The target is probable endolytic peptidoglycan transglycosylase RlpA from Actinomycetota.

Target sequence: MGLPPGFASTGVTFEGVASWYGPGFEGNLTANGEIFDPSKFTAASKELPFGTWLYVEFQGRGVIVRINDRGPYADGRVIDLSQAAAEAIGMSGVGWVTIEILVKT

Starting nanobody, numbered sequentially along the chain: QVQLVESGGGLVQPGGSLRLSCVDSRSVTNVLLRNWYRQAPGKERELVAALISGGFRVYADSVKGRFTISRDNAKNTVYLQMRDLKPEDTAVYYCNLIFLDPDEPSPWGQGTQVTVSS

Structure prediction before any mutation:
Amino acid sequence: MGLPPGFASTGVTFEGVASWYGPGFEGNLTANGEIFDPSKFTAASKELPFGTWLYVEFQGRGVIVRINDRGPYADGRVIDLSQAAAEAIGMSGVGWVTIEILVKT
Amino acid sequence: QVQLVESGGGLVQPGGSLRLSCVDSRSVTNVLLRNWYRQAPGKERELVAALISGGFRVYADSVKGRFTISRDNAKNTVYLQMRDLKPEDTAVYYCNLIFLDPDEPSPWGQGTQVTVSS
Repeated sequence: MGLPPGFASTGVTFEGVASWYGPGFEGNLTANGEIFDPSKFTAASKELPFGTWLYVEFQGRGVIVRINDRGPYADGRVIDLSQAAAEAIGMSGVGWVTIEILVKT
Repeated sequence: QVQLVESGGGLVQPGGSLRLSCVDSRSVTNVLLRNWYRQAPGKERELVAALISGGFRVYADSVKGRFTISRDNAKNTVYLQMRDLKPEDTAVYYCNLIFLDPDEPSPWGQGTQVTVSS
């Protein structure tokens, strides 16, 4: 995996179903108090600490996101990507993703 | 420098249980991950479980449903509760920390032996 400068892998990965959100949430506060911008590479997670960096891969395409929100709470989903993050990896609905936990260098 | 001390290993029959402990030498902050790894003879060290700051947990497929990682902040201790142990769980188990600052060296313990045999 070729990570861009400024990130290092922790070696910890997991998989699961991802979804995405954006329409109808523009300008709302995320769970960590930021203004949601669907054009930024962010994501929601039930339990990952705010500010956690993840490499999310779908069908060979990856994007780096930062956790700034909570959810999804529906069973079986592990992450909700911003609209821009989902578009960057070509995910047009729900998808099975591989997630790798990063640290910023 | 942080020092990690593992304990709780031993000889156990198949189907048995053990709880491993990992105590750090000081109350560390800025920890991103608290991990358990294992290494069987002749094999590479493999991740068994990870506890991410905030309580998120990751498990290797081979141990899901049988092993649980947890932490007691007051005791600076990370636990690995192992249930329904199998001969293939035989290994030296190591704990490890990864800090938010990637330049901070990741400490490893000396390891504790778990042997599962009849």

All structures and outcomes described here are computed, and none comes from an experiment.

## Round 1: L33F

The CDR1 mutation L33F is predicted to be highly damaging. The original leucine rests against T10 and V12 in a target loop, whereas the variant cannot be placed on the target with confidence. Phenylalanine is also hydrophobic, so its larger, rigid ring is the likely problem. The starting design remains the incumbent.

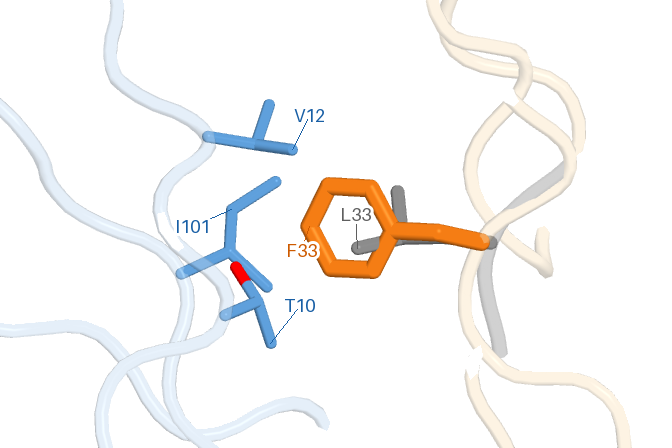
L33F near target T10, V12 and I101, with the variant laid onto the earlier pose (old side chain gray, new one orange, target residues blue). Here and below, any dashes link polar atoms that lie close in one sampled model; the discussion ignores those that don't recur across predictions.

## Round 2: S53I and V58A

With S53I and V58A in CDR2, the nanobody is far less likely to bind, by the model. In the incumbent, S53 meets target P49 and V58 covers target V12 and F14. No reliable pose emerges for the variant. Alanine may leave that hydrophobic patch underfilled, but the two mutations cannot be separated.

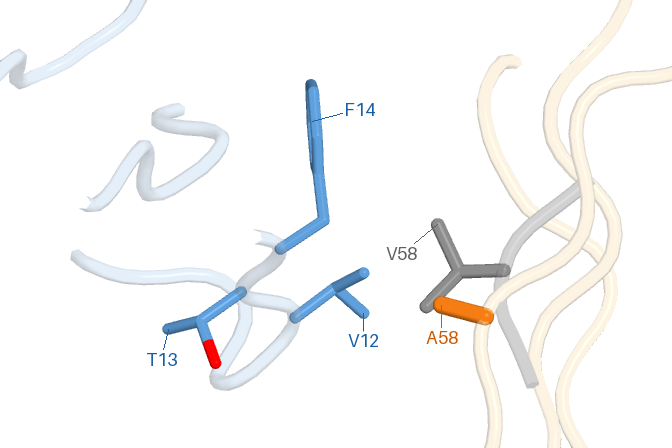
V58A beside target V12, T13 and F14.

## Round 3: L33N and V58L

Combining L33N in CDR1 with V58L in CDR2 is predicted to be severely damaging. Both original residues contact target V12, and the variant's placement is uncertain. Asparagine brings a polar amide to a greasy contact, while leucine lengthens the side chain at 58. Either could be responsible.

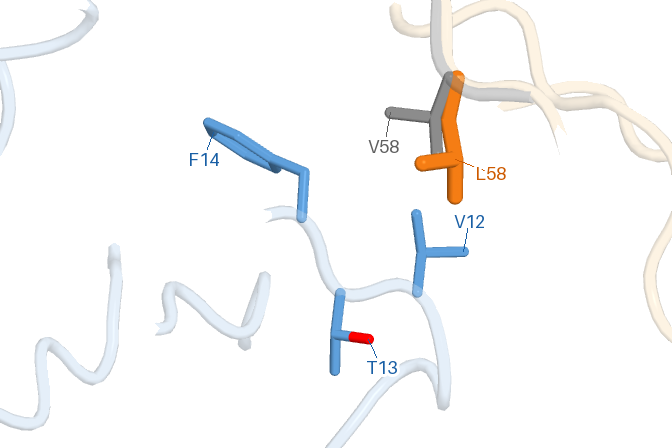
V58L near target V12, T13 and F14, with the variant laid onto the earlier pose.

## Round 4: G54L

G54L in CDR2 is predicted to be tolerated, ranking about level with the incumbent. The glycine only grazes target E47, and the leucine finds no lasting partner. Elsewhere, binder L32 gains contact with target T52 while binder V58 loses target F14. With no net benefit, the mutation is not kept.

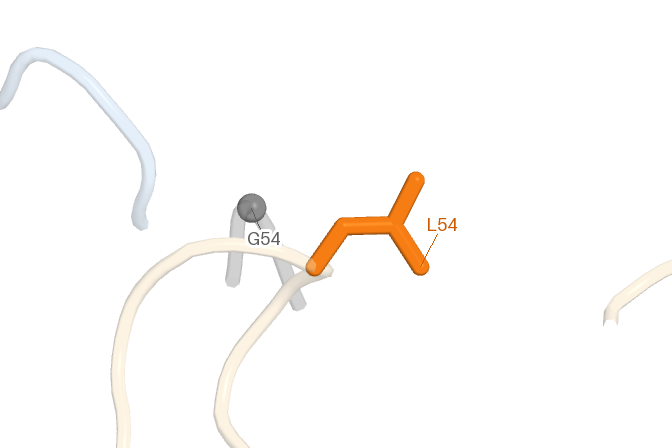
G54L, with the old binder laid onto the new pose and no target residue close enough to draw.

## Round 5: S53W and I98N

The variant carrying S53W in CDR2 and I98N in CDR3 is predicted to bind more weakly. S53 originally touches target P49 and I98 touches target T10, but the new complex is too uncertain to inspect. Lost nonpolar packing at 98 is a plausible cause, although the tryptophan may contribute.

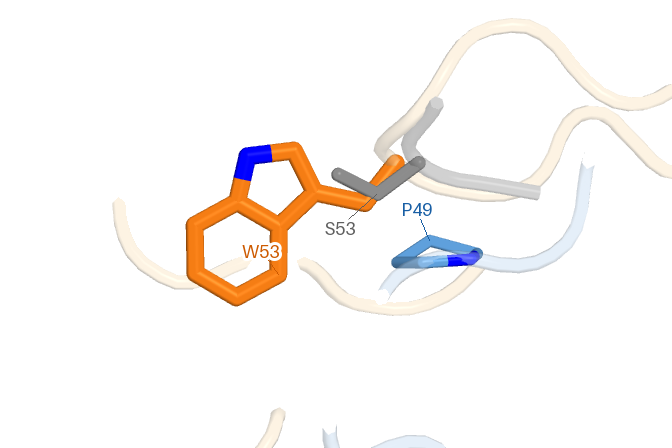
S53W beside target P49.

## Round 6: I52L and F56Y

Two conservative CDR2 mutations, I52L and F56Y, make binding less likely, by the model. In the incumbent, I52 sits against target L48 and I101, and F56 against target F14 and E47. The variant has no dependable pose. Moving a branch point and adding a hydroxyl are small changes, which suggests that at least one site is sensitive to fine detail.

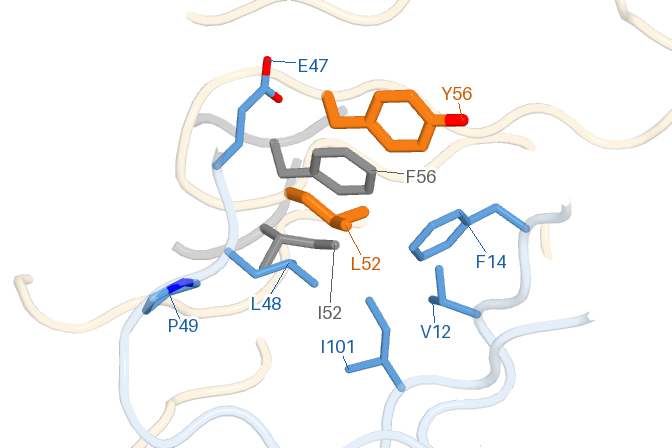
I52L and F56Y among target V12, F14, E47, L48, P49 and I101.

## Round 7: S53D and P102A

S53D in CDR2 together with P102A in CDR3 is predicted to be advantageous. Aspartate keeps the serine's contact with target P49. Where P102 only brushes target K104 and T105, A102 settles against target V103 and T105 and forms a backbone-to-backbone hydrogen bond with K104.

Unlike proline, alanine has a backbone NH and leaves the chain freer to rotate, which may help CDR3 align with the end of this target strand. Neither mutation is tested alone, so the credit stays with the pair. Both enter the new incumbent.

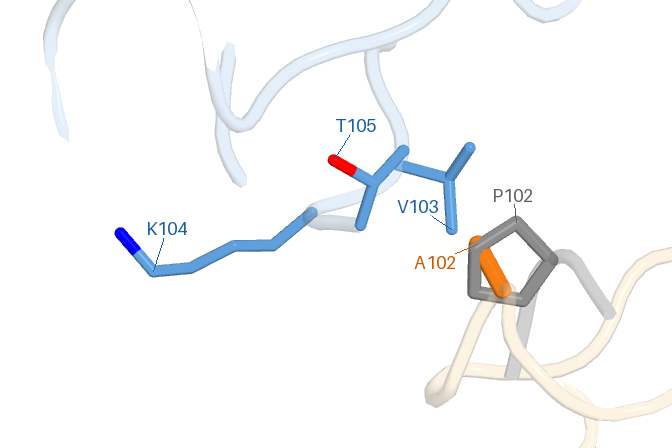
P102A beside target V103, K104 and T105.

## Round 8: D53N and F99W

Adding D53N in CDR2 and F99W in CDR3 yields a design predicted to bind more weakly. The neutral asparagine only skims target E47 and P49, where aspartate sits firmly against P49. W99, like F99, makes marginal contact with target V103, and binder A102 loses its packing against target V103 and T105. The interface thus appears to loosen in both loops, and neither mutation is retained.

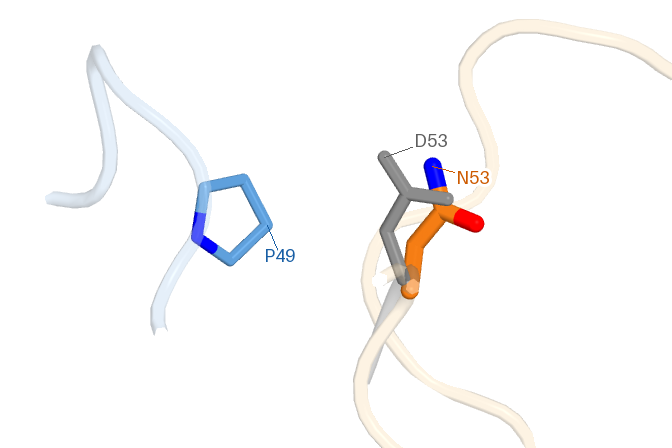
D53N beside target P49.

## Round 9: F56N and A102W

The model finds binding far less likely with F56N in CDR2 and A102W in CDR3. In the incumbent, F56 contacts target F14, E47 and L48, while A102 lies along target V103 to T105. The variant cannot be positioned reliably. Asparagine gives up hydrophobic surface, and tryptophan may crowd the close backbone approach, so both are suspect.

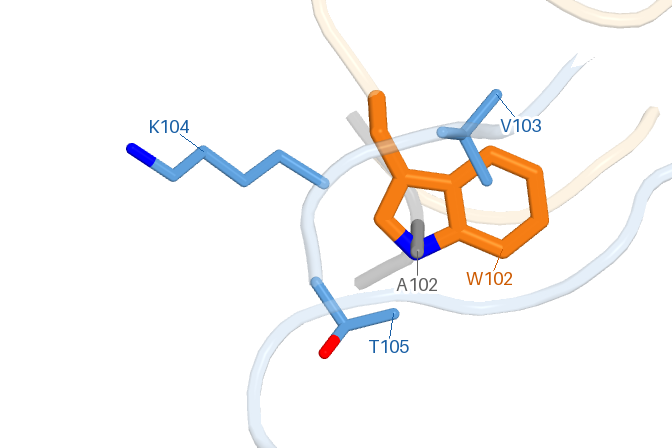
A102W beside target V103, K104 and T105.

## Round 10: I52F

On its own, I52F in CDR2 is predicted to be highly damaging. The incumbent's isoleucine nestles among target L48, P49 and I101, but the model settles on no clear arrangement with phenylalanine. This hydrophobic site probably lacks room for an aromatic ring.

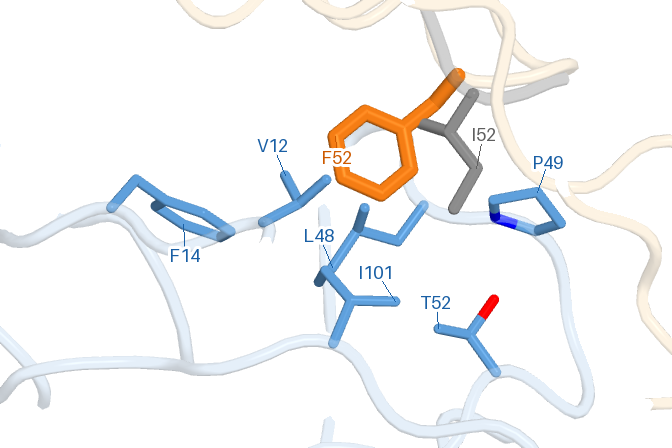
I52F among target V12, F14, L48, P49, T52 and I101.

## Round 11: D53W and L100W

D53W in CDR2 and L100W in CDR3 are predicted to be tolerated together, with no clear gain or loss. W53 maintains contact with target P49. Position 100 trades a light touch on target V103 and K104 for packing against target P49, G51 and T52. The added contact does not improve the result, possibly because the mutations offset each other, and the incumbent stands.

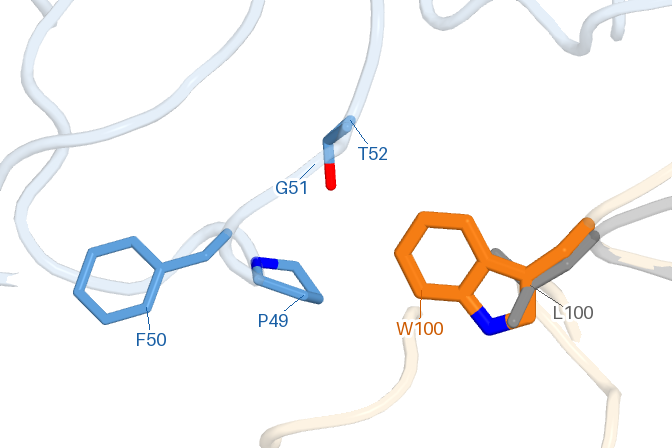
L100W beside target P49, F50, G51 and T52.

## Round 12: I52Y and F99I

Pairing I52Y in CDR2 with F99I in CDR3 gives a variant predicted to bind much more weakly, and its pose is unresolved. I52 originally engages target L48, P49 and I101, whereas F99 has little contact with target V103. Crowding at 52 would agree with round 10, though an effect of F99I cannot be excluded.

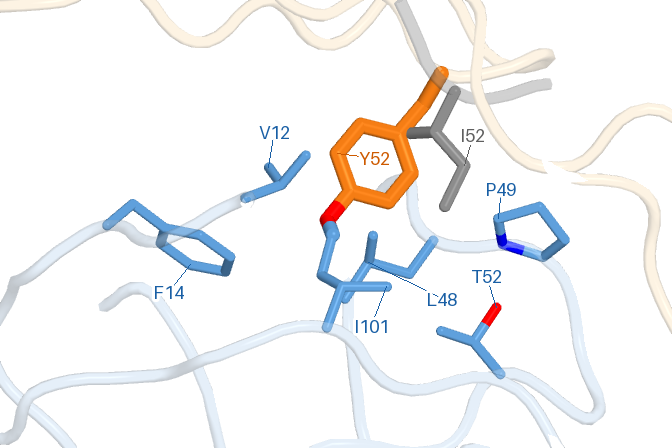
I52Y among target V12, F14, L48, P49, T52 and I101.

## Round 13: F56M

The single CDR2 mutation F56M is predicted to tighten binding. Methionine preserves contact with target F14 but gives up target E47 and L48. Binder L32 now reaches target P49, while binder V58 loses target F14 and binder A102 loses target T105.

The contacts alone do not explain the gain. One possibility is that a flexible, nonpolar side chain fits against F14 more easily than a rigid ring. M56 joins D53 and A102 in the incumbent.

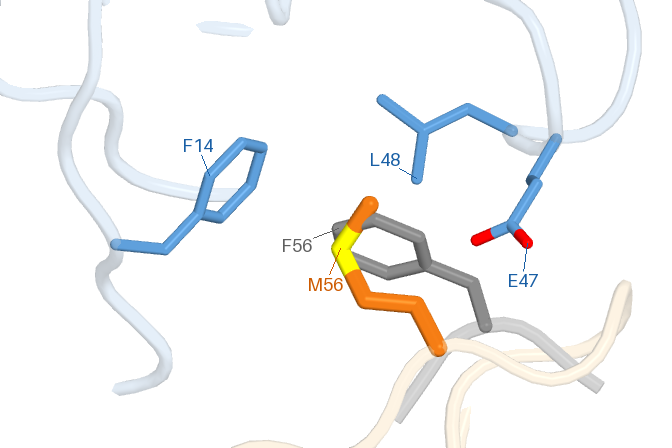
F56M beside target F14, E47 and L48.

## Round 14: L32I

L32I in CDR1 leaves the nanobody less likely to bind, by the model. Leucine contacts target P49, whereas isoleucine contacts target T52 instead. The two are isomers, so the preference probably reflects shape, with leucine's more distant branch better placed to meet the proline ring. L32 stays.

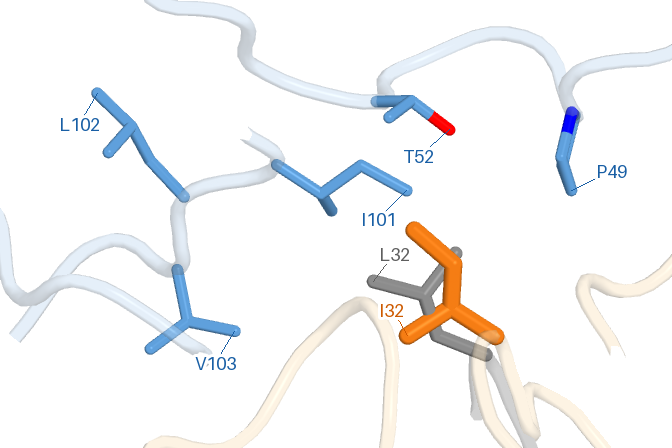
L32I near target P49, T52, I101, L102 and V103.

## Round 15: M56Y

M56Y in CDR2 is predicted to weaken binding greatly. Tyrosine keeps the contact with target F14 and adds one with target E47, so no lost contact accounts for the drop. Since phenylalanine also trails methionine, a rigid ring may fit poorly here, and the hydroxyl may add a cost if it is partly buried.

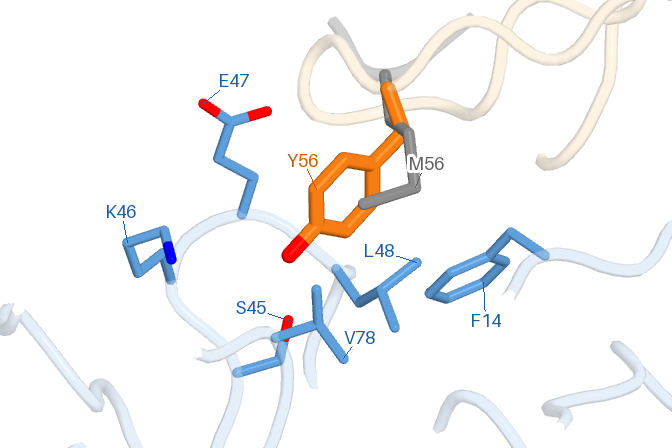
M56Y near target F14, S45, K46, E47, L48 and V78.

## Round 16: G54Y

Introducing G54Y into CDR2 is predicted to be damaging. Glycine scarcely reaches target E47, while tyrosine lies against target E47 and R70, and binder D53 loses target P49. Because leucine is tolerated in round 4, losing glycine is an unlikely sole cause. The ring may instead shift the loop away from P49.

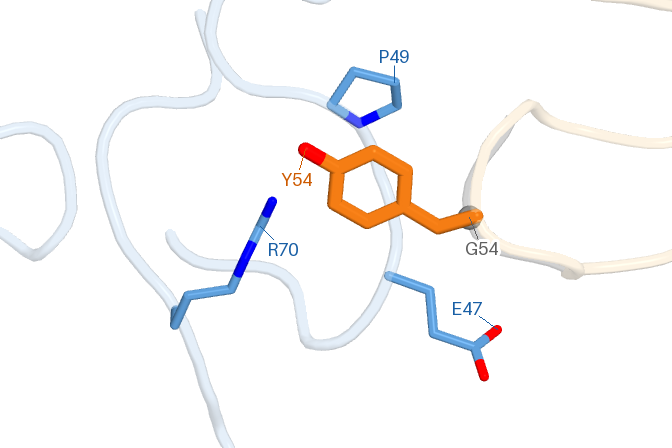
G54Y near target E47, P49 and R70.

## Round 17: D53Y and V58L

With D53Y and V58L in CDR2, the design is much less likely to bind, by the model. Y53 still meets target P49, but position 58 moves from target V12 to F14. Binder L32 loses target P49, while binder M56 gains target E47 and L48 and binder A102 regains target T105. The longer leucine may disturb the fit around V12, consistent with round 3, although neither round isolates it.

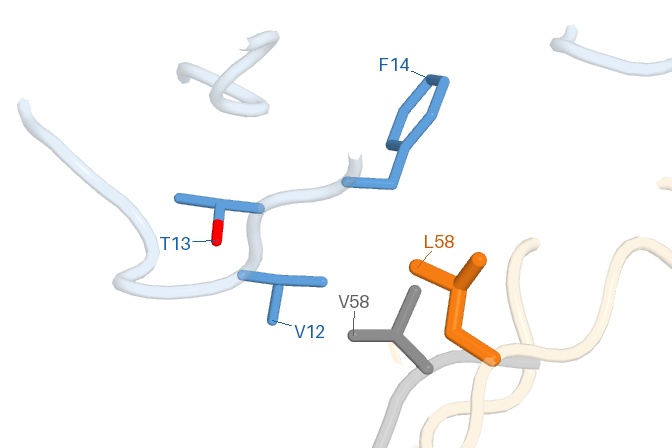
V58L beside target V12, T13 and F14.

## Round 18: I52V and D103R

I52V in CDR2 combined with D103R in CDR3 is predicted to bind more tightly. Valine retains target I101 and releases target L48, and binder M56 gains a hydrogen bond to target E47 involving the backbone. Neither aspartate nor arginine at 103 holds a consistent target contact.

The smaller valine may let CDR2 settle closer, but the charge reversal could also act at a distance or through loop shape. Both mutations are carried forward.

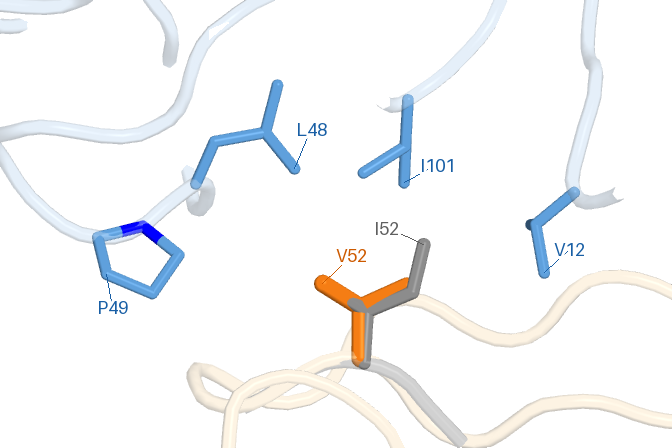
I52V among target V12, L48, P49 and I101.

## The final design

The best design overall carries I52V, S53D, F56M, P102A and D103R. By the model, it is far more likely to bind than the starting nanobody, and its interface is predicted with confidence.

Final sequence: QVQLVESGGGLVQPGGSLRLSCVDSRSVTNVLLRNWYRQAPGKERELVAALVDGGMRVYADSVKGRFTISRDNAKNTVYLQMRDLKPEDTAVYYCNLIFLDAREPSPWGQGTQVTVSS

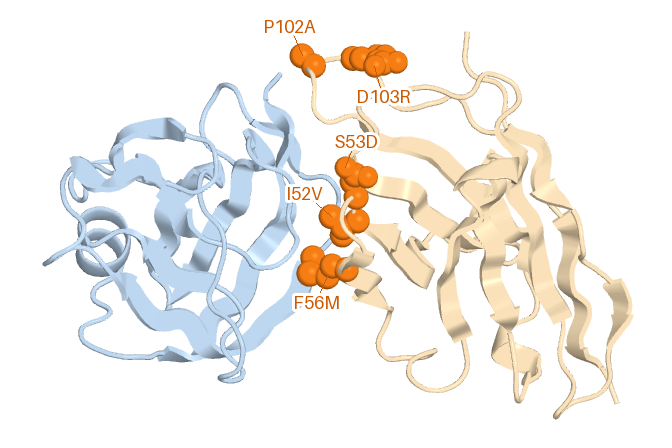
The final complex, with the target pale blue, the binder pale orange and side chains that differ from the start shown as orange spheres.

## What the predictions favor

The predictions favor closely fitted aliphatic side chains on a largely hydrophobic target surface. Binder L33, V58, and framework L47 together with CDR2 A50 surround target V12, while L33 and I98 cover target T10. The best design keeps all of these, though L47 and A50 are never varied.

Position 52 suits a compact, beta-branched residue against target I101, and position 56 favors methionine against target F14. Target P49 is met by binder L32, preferred over isoleucine, and by D53, although position 53 never changes alone. Alanine at 102 permits a backbone hydrogen bond in round 7, but it is not among the final design's main contacts.

The clearest changes to avoid are aromatic rings at binder positions 33, 52 and 56, and tyrosine at 54. Resizing V58 or placing asparagine at 33, 56 or 98 also looks unfavorable, on evidence from paired mutations only. Across these predictions, fit appears to matter more than added bulk or extra contacts.